# Reading the interface between a minibinder and toxin CcdB

This site on toxin CcdB from Microvirga posed a mixed chemical problem: hydrophobic side chains lay among charged groups and exposed backbone. A binder had to cover the greasy surface while leaving polar atoms with water or another partner.

Target sequence: MSQFNVYAGVGRSGRLVVDLQSNILEPIATRMVAPLFLKSETKVITELTPMVSIDGRDLVVMIPLMASIPVRELQRPVGSLASYQDAIKRALDLLFLGF

Starting binder, 94 residues: SSEEIREDAFKFLNESAAEGLVPSWLGPETEEEKKARKKNKKKFKEAAEKFIEKQEKKYGKMSEKSKKLARAFYENAASGKGADLEKLEEILNS

Backbone model:
């Protein structure tokens, strides 16, 4: 289980999520994640909702909707957004630090 | 460091979720989840102020923008309606 892994089939809606949590201090029961939305499903806020591409699909990382999810929900790894980690971390910093 | 700040924020958010905060995008709330969210609504509102107090004690004074963002984040999470993205964008551009 690694930071920035993408999981499919999460929740009753079957949504894609990205794992945001560092592995330095591993909580056994939960991980902080953000859902991935289609661009058509949401408003895009420059830098706060990074745009990414997974398997040719254009998705939006919804940092403002991040939440804690039980580890047992993260059963279907399908890829990684580690190559976008700078953009994702910038969005987190905007939310937590305001700059 | 920014990494430490993010980790502390994640720890605090994980603790808040244990008190019945379920994200709107996970799917329709069960009646139990809705009841828990409504029961803890004032507690989540207070959580933003506790987060700010903890961060300022450890890392020094937060900007007014950062405090507004933290409050908006917790308010959105407690509402059960997702994020008010227009409000967040307004704060970021202030």
């Amino acid at each position: 289980m690694s930071q920035f892994n993408v999981y499919a089939g999460v929740g009753r809606s079957g949504r894609l999520v990205v794992d945001l949590q560092s592995n330095i201090l591993e909580p056994i029961a939960t991980r902080m994640v953000a859902p991935l939305f289609l661009k058509s499903e949401t408003k895009v806020i420059t830098e706060l909702t990074p745009m990414v591409s997974i398997d040719g699909r254009d998705l939006v990382v919804m940092i403002p909707l991040m939440a804690s999810i039980p580890v047992r929900e993260l059963q279907r790894p399908v890829g990684s957004l580690a190559s976008y980690q700078d953009a994702i971390k910038r969005a987190l910093d905007l939310l937590f630090l305001g700059f | 460091s920014s990494e430490e700040i993010r980790e502390d924020a994640f720890k605090f958010l994980n603790e808040s979720a244990a008190e019945g905060l379920v994200p709107s995008w996970l799917g329709p709330e069960t009646e139990e989840e809705k009841k828990a969210r409504k029961k803890n609504k004032k507690k989540f509102k207070e959580a933003a102020e506790k987060f700010i107090e903890k961060q300022e004690k450890k890392y020094g004074k937060m900007s007014e923008k950062s405090k507004k963002l933290a409050r908006a984040f917790y308010e959105n999470a407690a509402s059960g309606k997702g994020a008010d993205l227009e409000k967040l964008e307004e704060i970021l551009n202030s």

All structures and outcomes here came from computation, and none was measured. Each variant was made from the parent sequence, meaning the best binder up to that point, and its mutations were carried forward only if it improved on that parent.

## Variant 1: p.Leu69Gln

Binder Leu69, in helix 3, only grazed target Leu94, Leu95 and Gly98. The prediction was that p.Leu69Gln weakened binding. Glutamine stayed just as marginal, and binder Leu88 lost its packing against target Leu48. A polar amide probably suited this leucine-rich edge poorly.

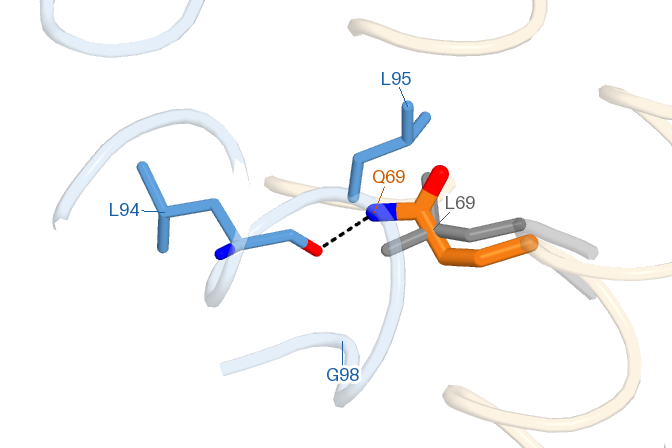
Binder p.Leu69Gln, with the old side chain gray, the new one orange, and target Leu94, Leu95 and Gly98 blue. Throughout, dashed lines are the polar contacts of just the one model drawn; some don't hold up in repeat predictions, and the text doesn't count them.

## Variant 2: p.Ser2Asn

In helix 1, binder Ser2 made glancing contact with target Asp93 and Leu97. With p.Ser2Asn, the binder was predicted to be on par with the parent sequence. Asparagine lay against Asp93 and hydrogen-bonded to it, but a bond near the chain's end may merely have replaced one with water.

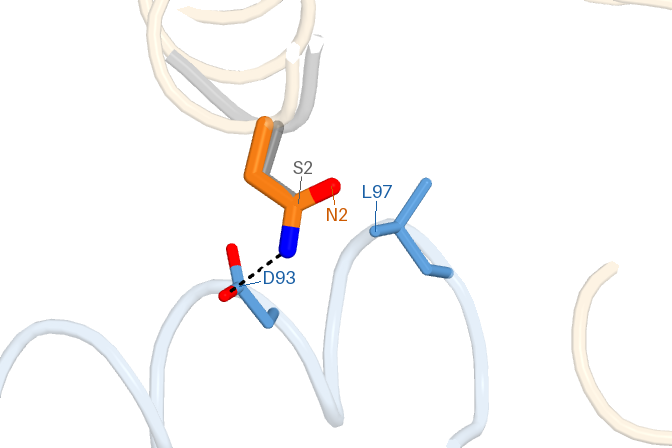
Binder p.Ser2Asn beside target Asp93 and Leu97.

## Variant 3: p.Glu33His and p.Ser66Thr

Binder Glu33, in helix 2, formed a salt bridge with target Arg12, while Ser66, in helix 3, hydrogen-bonded to the backbone of target Leu97 and Gly98. Together, p.Glu33His and p.Ser66Thr were modelled as a probably neutral change.

His33 had no stable target contact, and binder Pro28 lost its backbone hydrogen bond to Arg12. Thr66 kept only the Leu97 bond and added packing there. The lost contacts may have mattered little, or the two mutations may have offset each other.

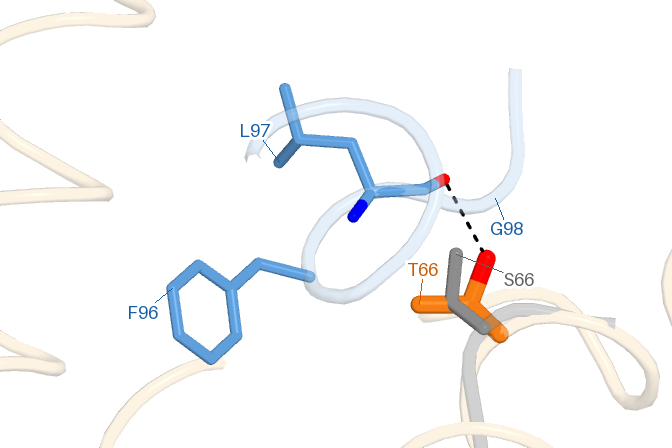
Binder p.Ser66Thr with target Phe96, Leu97 and Gly98.

## Variant 4: p.Glu3Ala

Binder Glu3, in helix 1, just reached target Ile24. Introducing p.Glu3Ala preserved the predicted affinity. Alanine made no lasting contact, suggesting that the glutamate had contributed little.

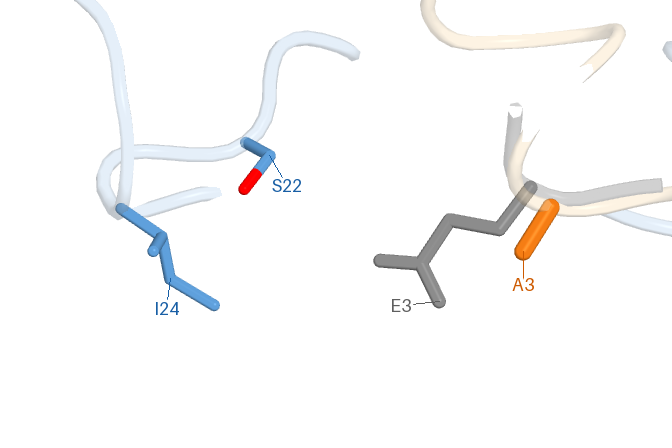
Binder p.Glu3Ala near target Ser22 and Ile24.

## Variant 5: p.Thr30Met

Thr30, in the binder's loop after helix 1, brushed target Arg12. The computed outcome of p.Thr30Met was a complex of about the same stability. Methionine rested against Arg12, but contact between two flexible side chains may have cost as much in lost motion as it returned.

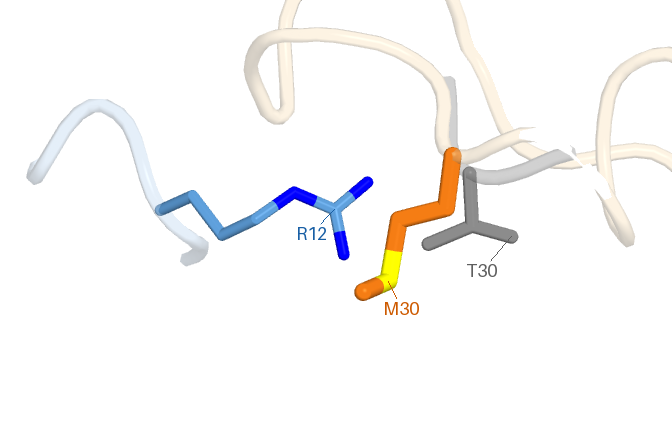
Binder p.Thr30Met beside target Arg12.

## Variant 6: p.Ser66Asn

Binder Ser66 still hydrogen-bonded to the backbone of target Leu97 and Gly98. The p.Ser66Asn variant was expected to bind about as tightly as the parent sequence. Asparagine bonded to the backbone of target Phe96 instead and packed against Leu97 and Gly98. Several small polar side chains apparently fitted here.

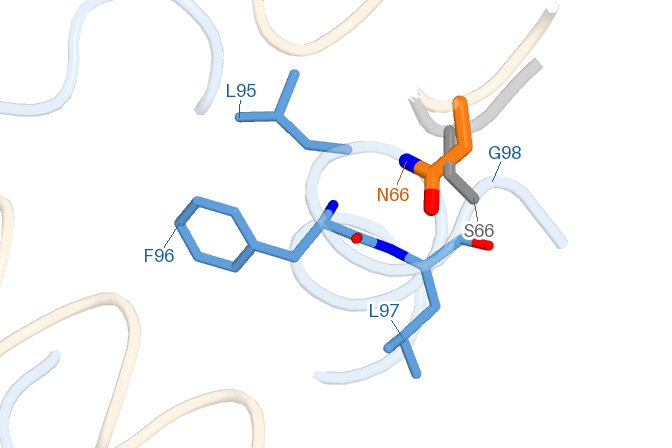
Binder p.Ser66Asn with target Leu95 through Gly98.

## Variant 7: p.Ala70Arg

Binder Ala70, in helix 3, had no consistent contact with the target. The prediction was that p.Ala70Arg strengthened binding, and this variant became the parent sequence.

Arginine packed against target Phe96 and hydrogen-bonded to its backbone. Its long stem and donor-rich tip plausibly bridged a gap that alanine could not. Binder Ser2, Ile5 and Lys65 also gained packing with target Leu97, Phe96 and Phe99, respectively, although binder Ser66 lost its bonds to target Leu97 and Gly98.

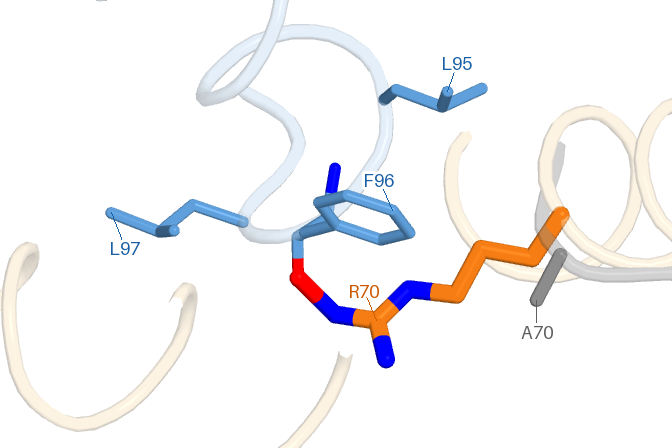
Binder p.Ala70Arg with target Leu95, Phe96 and Leu97.

## Variant 8: p.Asn14Gln and p.Leu88Tyr

Binder Asn14, in helix 1, hydrogen-bonded to target Gln21, Thr30 and Ser68 and touched Ile28 and Met32. Binder Leu88, in helix 4, lay against target Leu48 and Pro64. With p.Asn14Gln and p.Leu88Tyr, the design was predicted to be a better binder, and both mutations were carried forward.

Gln14 kept the Gln21 and Thr30 bonds and the Met32 packing, while Tyr88 kept leucine's partners. Binder Phe10 gained contact with target Met66, whereas binder Ile5, Arg6 and Trp25 lost some interactions. The longer amide or the broader ring may have fitted better, but neither was tested alone.

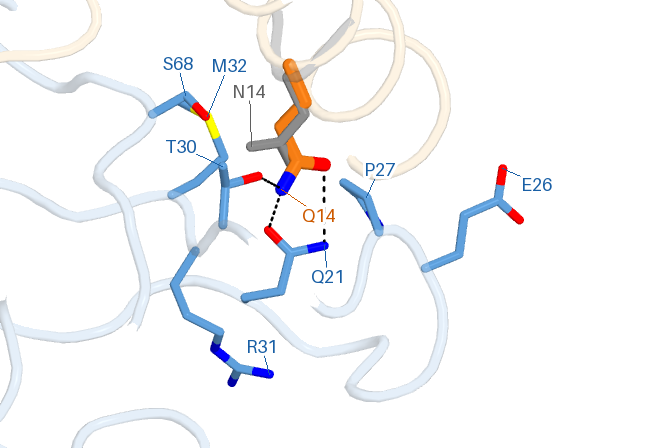
Binder p.Asn14Gln among target residues including Gln21, Thr30, Met32 and Ser68.

## Variant 9: p.Leu92Val

Binder Leu92, in helix 4, sat against target Leu48 and Leu94. In the model, p.Leu92Val was probably neutral. Valine touched target Ile45 instead, and binder Leu69 picked up target Leu94, so one hydrophobic arrangement seemingly replaced another of similar value.

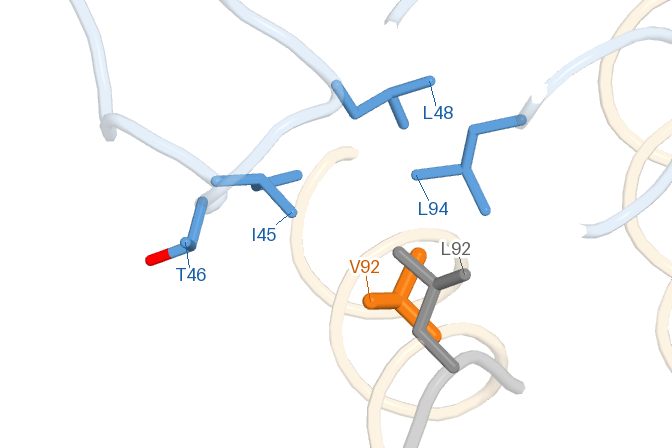
Binder p.Leu92Val with target Ile45, Thr46, Leu48 and Leu94.

## Variant 10: p.Gln14Leu and p.Glu29Gln

Binder Gln14 hydrogen-bonded to target Gln21 and Thr30 and touched Met32, while binder loop residue Glu29 skimmed target Arg12. Introducing p.Gln14Leu and p.Glu29Gln lowered the predicted affinity.

Leu14 kept the Met32 packing but could not form the hydrogen bonds, and Gln29 remained peripheral. Among other shifts, binder Phe10 lost contact with Met32. Depriving polar target groups of their partner seemed the likeliest cause, although the charge removed at position 29 could also have mattered.

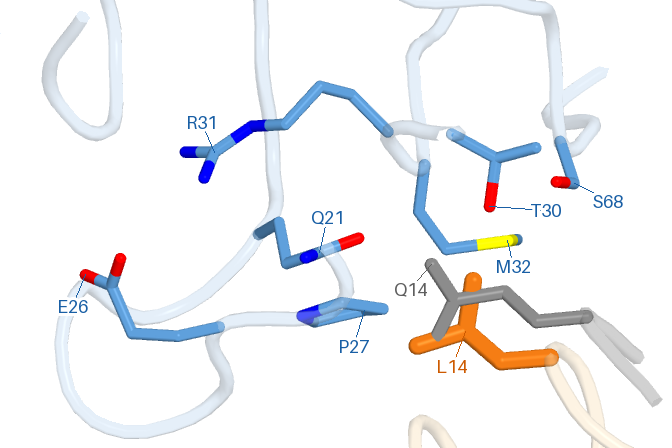
Binder p.Gln14Leu among target residues including Gln21, Thr30 and Met32.

## Variant 11: p.Glu7His

Binder Glu7, in helix 1, hydrogen-bonded to target Ser22. As computed, p.Glu7His left the stability of the complex essentially unchanged. Histidine found no regular partner, so the original bond was probably dispensable.

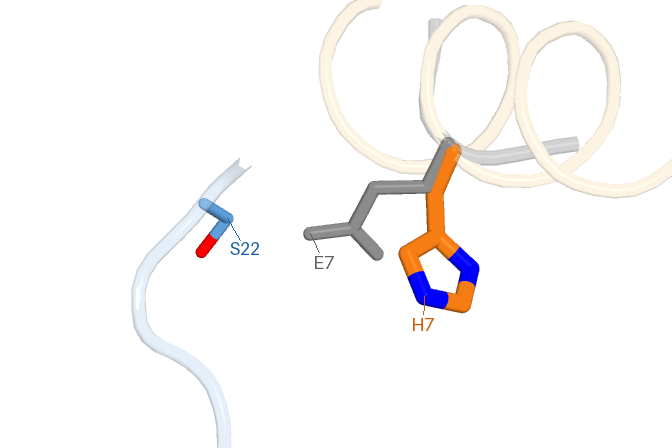
Binder p.Glu7His near target Ser22.

## Variant 12: p.Arg70Met

Binder Arg70 lay against target Phe96 and bonded to its backbone. The p.Arg70Met variant was expected to bind less tightly than the parent sequence. Methionine packed against target Leu95 and Phe96 without the hydrogen bond, and binder Phe73 lost contact with Leu95. Hydrophobic reach alone apparently could not replace arginine's charged, hydrogen-bonding tip.

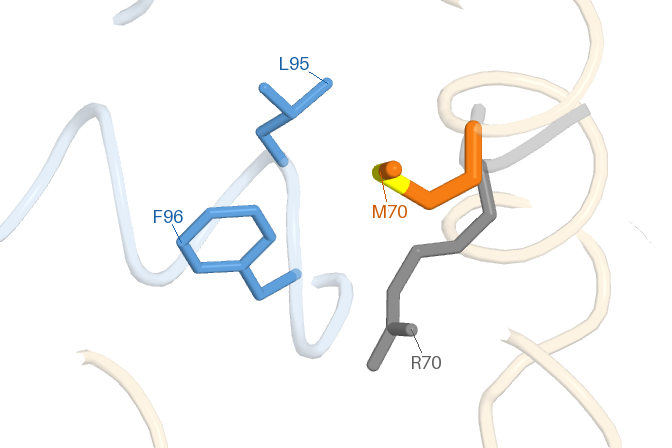
Binder p.Arg70Met with target Leu95 and Phe96.

## Variant 13: p.Ala72Leu

Binder Ala72, in helix 3, made no sustained contact with the target. The prediction was that p.Ala72Leu strengthened binding, and the mutation joined the parent sequence.

Leucine had no sustained target contact either, so its own contacts did not explain the gain. Elsewhere, binder Ala83 gained packing with target Pro64, and binder Tyr88 with target Leu95. The larger side chain may have adjusted how helices 3 and 4 sat together.

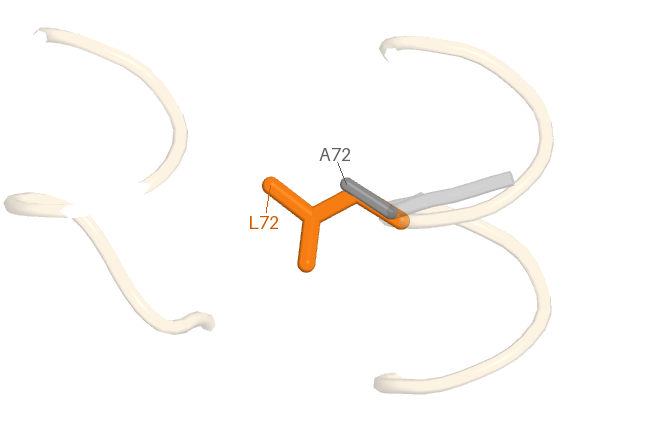
Binder p.Ala72Leu, with no target residue close enough to be drawn.

## Variant 14: p.Arg70Ala

Binder Arg70 still packed and hydrogen-bonded at target Phe96. The reversion p.Arg70Ala was modelled as probably a worse binder. Alanine lost both interactions, and binder Ser66 lost a bond it had by then formed to the Phe96 backbone. Together with the methionine result, this suggested that position 70 benefited from both length and a hydrogen-bond donor.

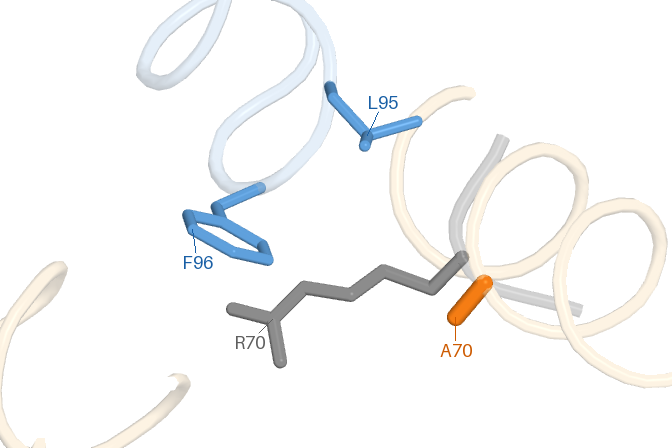
Binder p.Arg70Ala with target Leu95 and Phe96.

## Variant 15: p.Leu85Tyr

Binder Leu85, in helix 4, sat among target Lys43, Ile45, Met62 and Pro64. Introducing p.Leu85Tyr reduced the predicted affinity.

Tyrosine added a hydrogen bond to target Thr42 but gave up Pro64. Contacts also shifted in the binder's loop, where Pro23 lost target Ala67 and Trp25 exchanged target Arg15 for Arg12. The ring may have been too bulky, disturbing the fit by more than a hydrogen bond could repay.

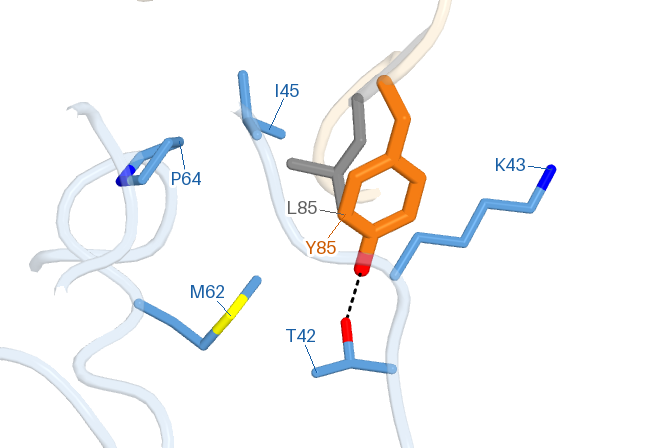
Binder p.Leu85Tyr with target Thr42, Lys43, Ile45, Met62 and Pro64.

## Variant 16: p.Lys11Glu

Binder Lys11, in helix 1, lightly touched target Glu26. The computed outcome of p.Lys11Glu was a complex about as stable as before. Glutamate made no persistent contact, and distance and water probably softened any repulsion from the reversed charge.

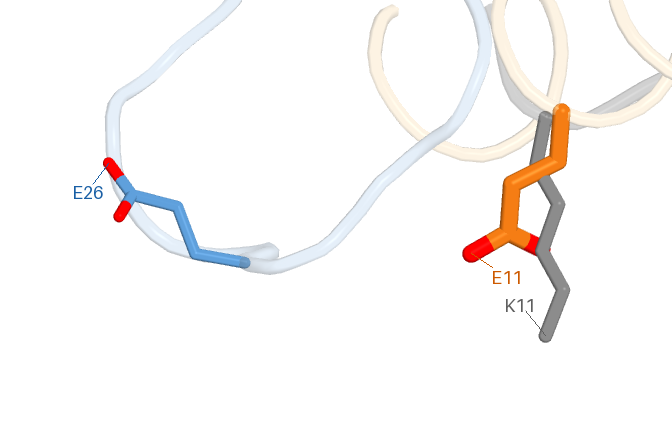
Binder p.Lys11Glu near target Glu26.

## Variant 17: p.Glu3His

In this parent sequence, binder Glu3 grazed target Ser22. The p.Glu3His variant was expected to bind about as tightly as its parent. Histidine likewise only grazed Ser22, and binder Phe10 lost contact with target Met66 at no evident cost. As with alanine, position 3 seemed too peripheral to matter.

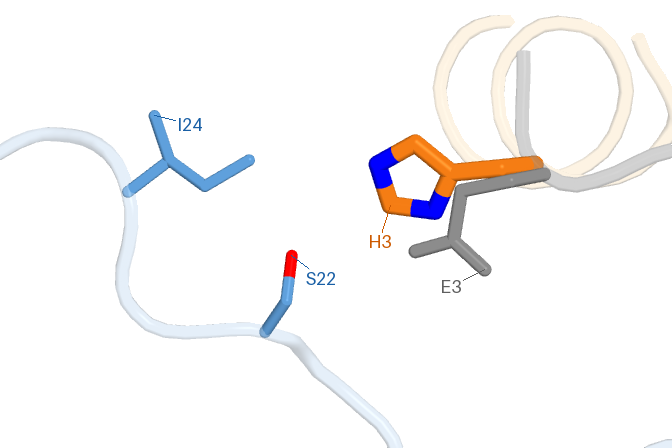
Binder p.Glu3His near target Ser22 and Ile24.

## Variant 18: p.Leu92Val

Binder Leu92 still touched target Leu48 and Leu94, now in a parent carrying Leu72. The prediction was that p.Leu92Val left binding about the same. Valine packed against target Ile45 and Leu94, which also gained contacts from binder Glu89 and Leu69, respectively. Neighbours again appeared to compensate for the shorter side chain.

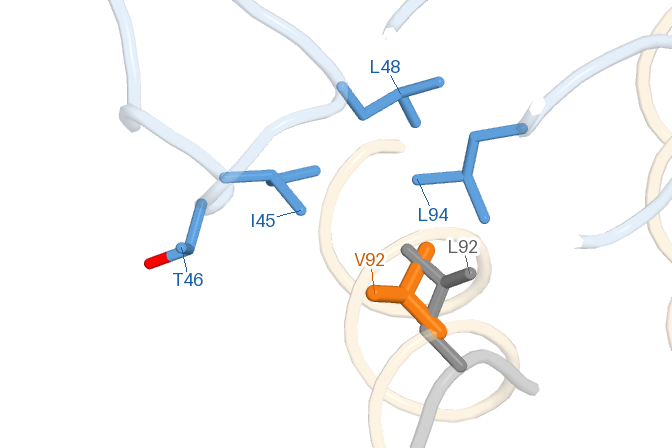
Binder p.Leu92Val beside target Ile45, Thr46, Leu48 and Leu94.

## The final design

The best design was variant 13, carrying p.Asn14Gln, p.Ala70Arg, p.Ala72Leu and p.Leu88Tyr. It was predicted to bind far better than the starting binder, and its interface was modelled with confidence.

Final sequence: SSEEIREDAFKFLQESAAEGLVPSWLGPETEEEKKARKKNKKKFKEAAEKFIEKQEKKYGKMSEKSKKLRRLFYENAASGKGADLEKYEEILNS

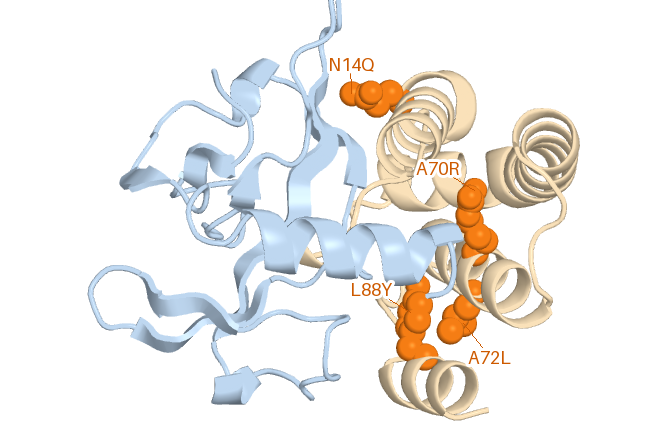
The final complex, with the target pale blue, the binder pale orange and the mutated side chains as orange spheres.

## What this target wanted from a binder

The predictions favored hydrophobic cover around target Leu95, Phe96 and Leu97, combined with hydrogen bonds to the backbone there. Binder Ile5, Arg6, Ala9, Phe10 and Phe73 supplied packing, and Arg6 also paired with target Asp93. The clearest preference was for arginine over alanine or methionine at binder position 70, while position 66 accepted small polar residues.

Near target Pro64, the models preferred leucine to tyrosine at binder position 85. Tyrosine at 88 was favored jointly with glutamine at 14, whose amide met target Gln21 and Thr30. Binder position 92 took leucine or valine, and leucine at 72 seemed to help indirectly. In the binder's loop, Trp25 lay on a patch including target Val17, Val33, Pro35 and Phe37, and Leu26 made backbone bonds with target Arg12 and Ser13. Like Phe10, both looked central but were never mutated.

The predictions argued against glutamine at binder position 69, a bulky ring at 85, loss of the long donor at 70 and, less certainly, a nonpolar residue at 14. Extra contacts or altered charges at the rim, at binder positions 2, 3, 7, 11 and 30, brought no predicted benefit.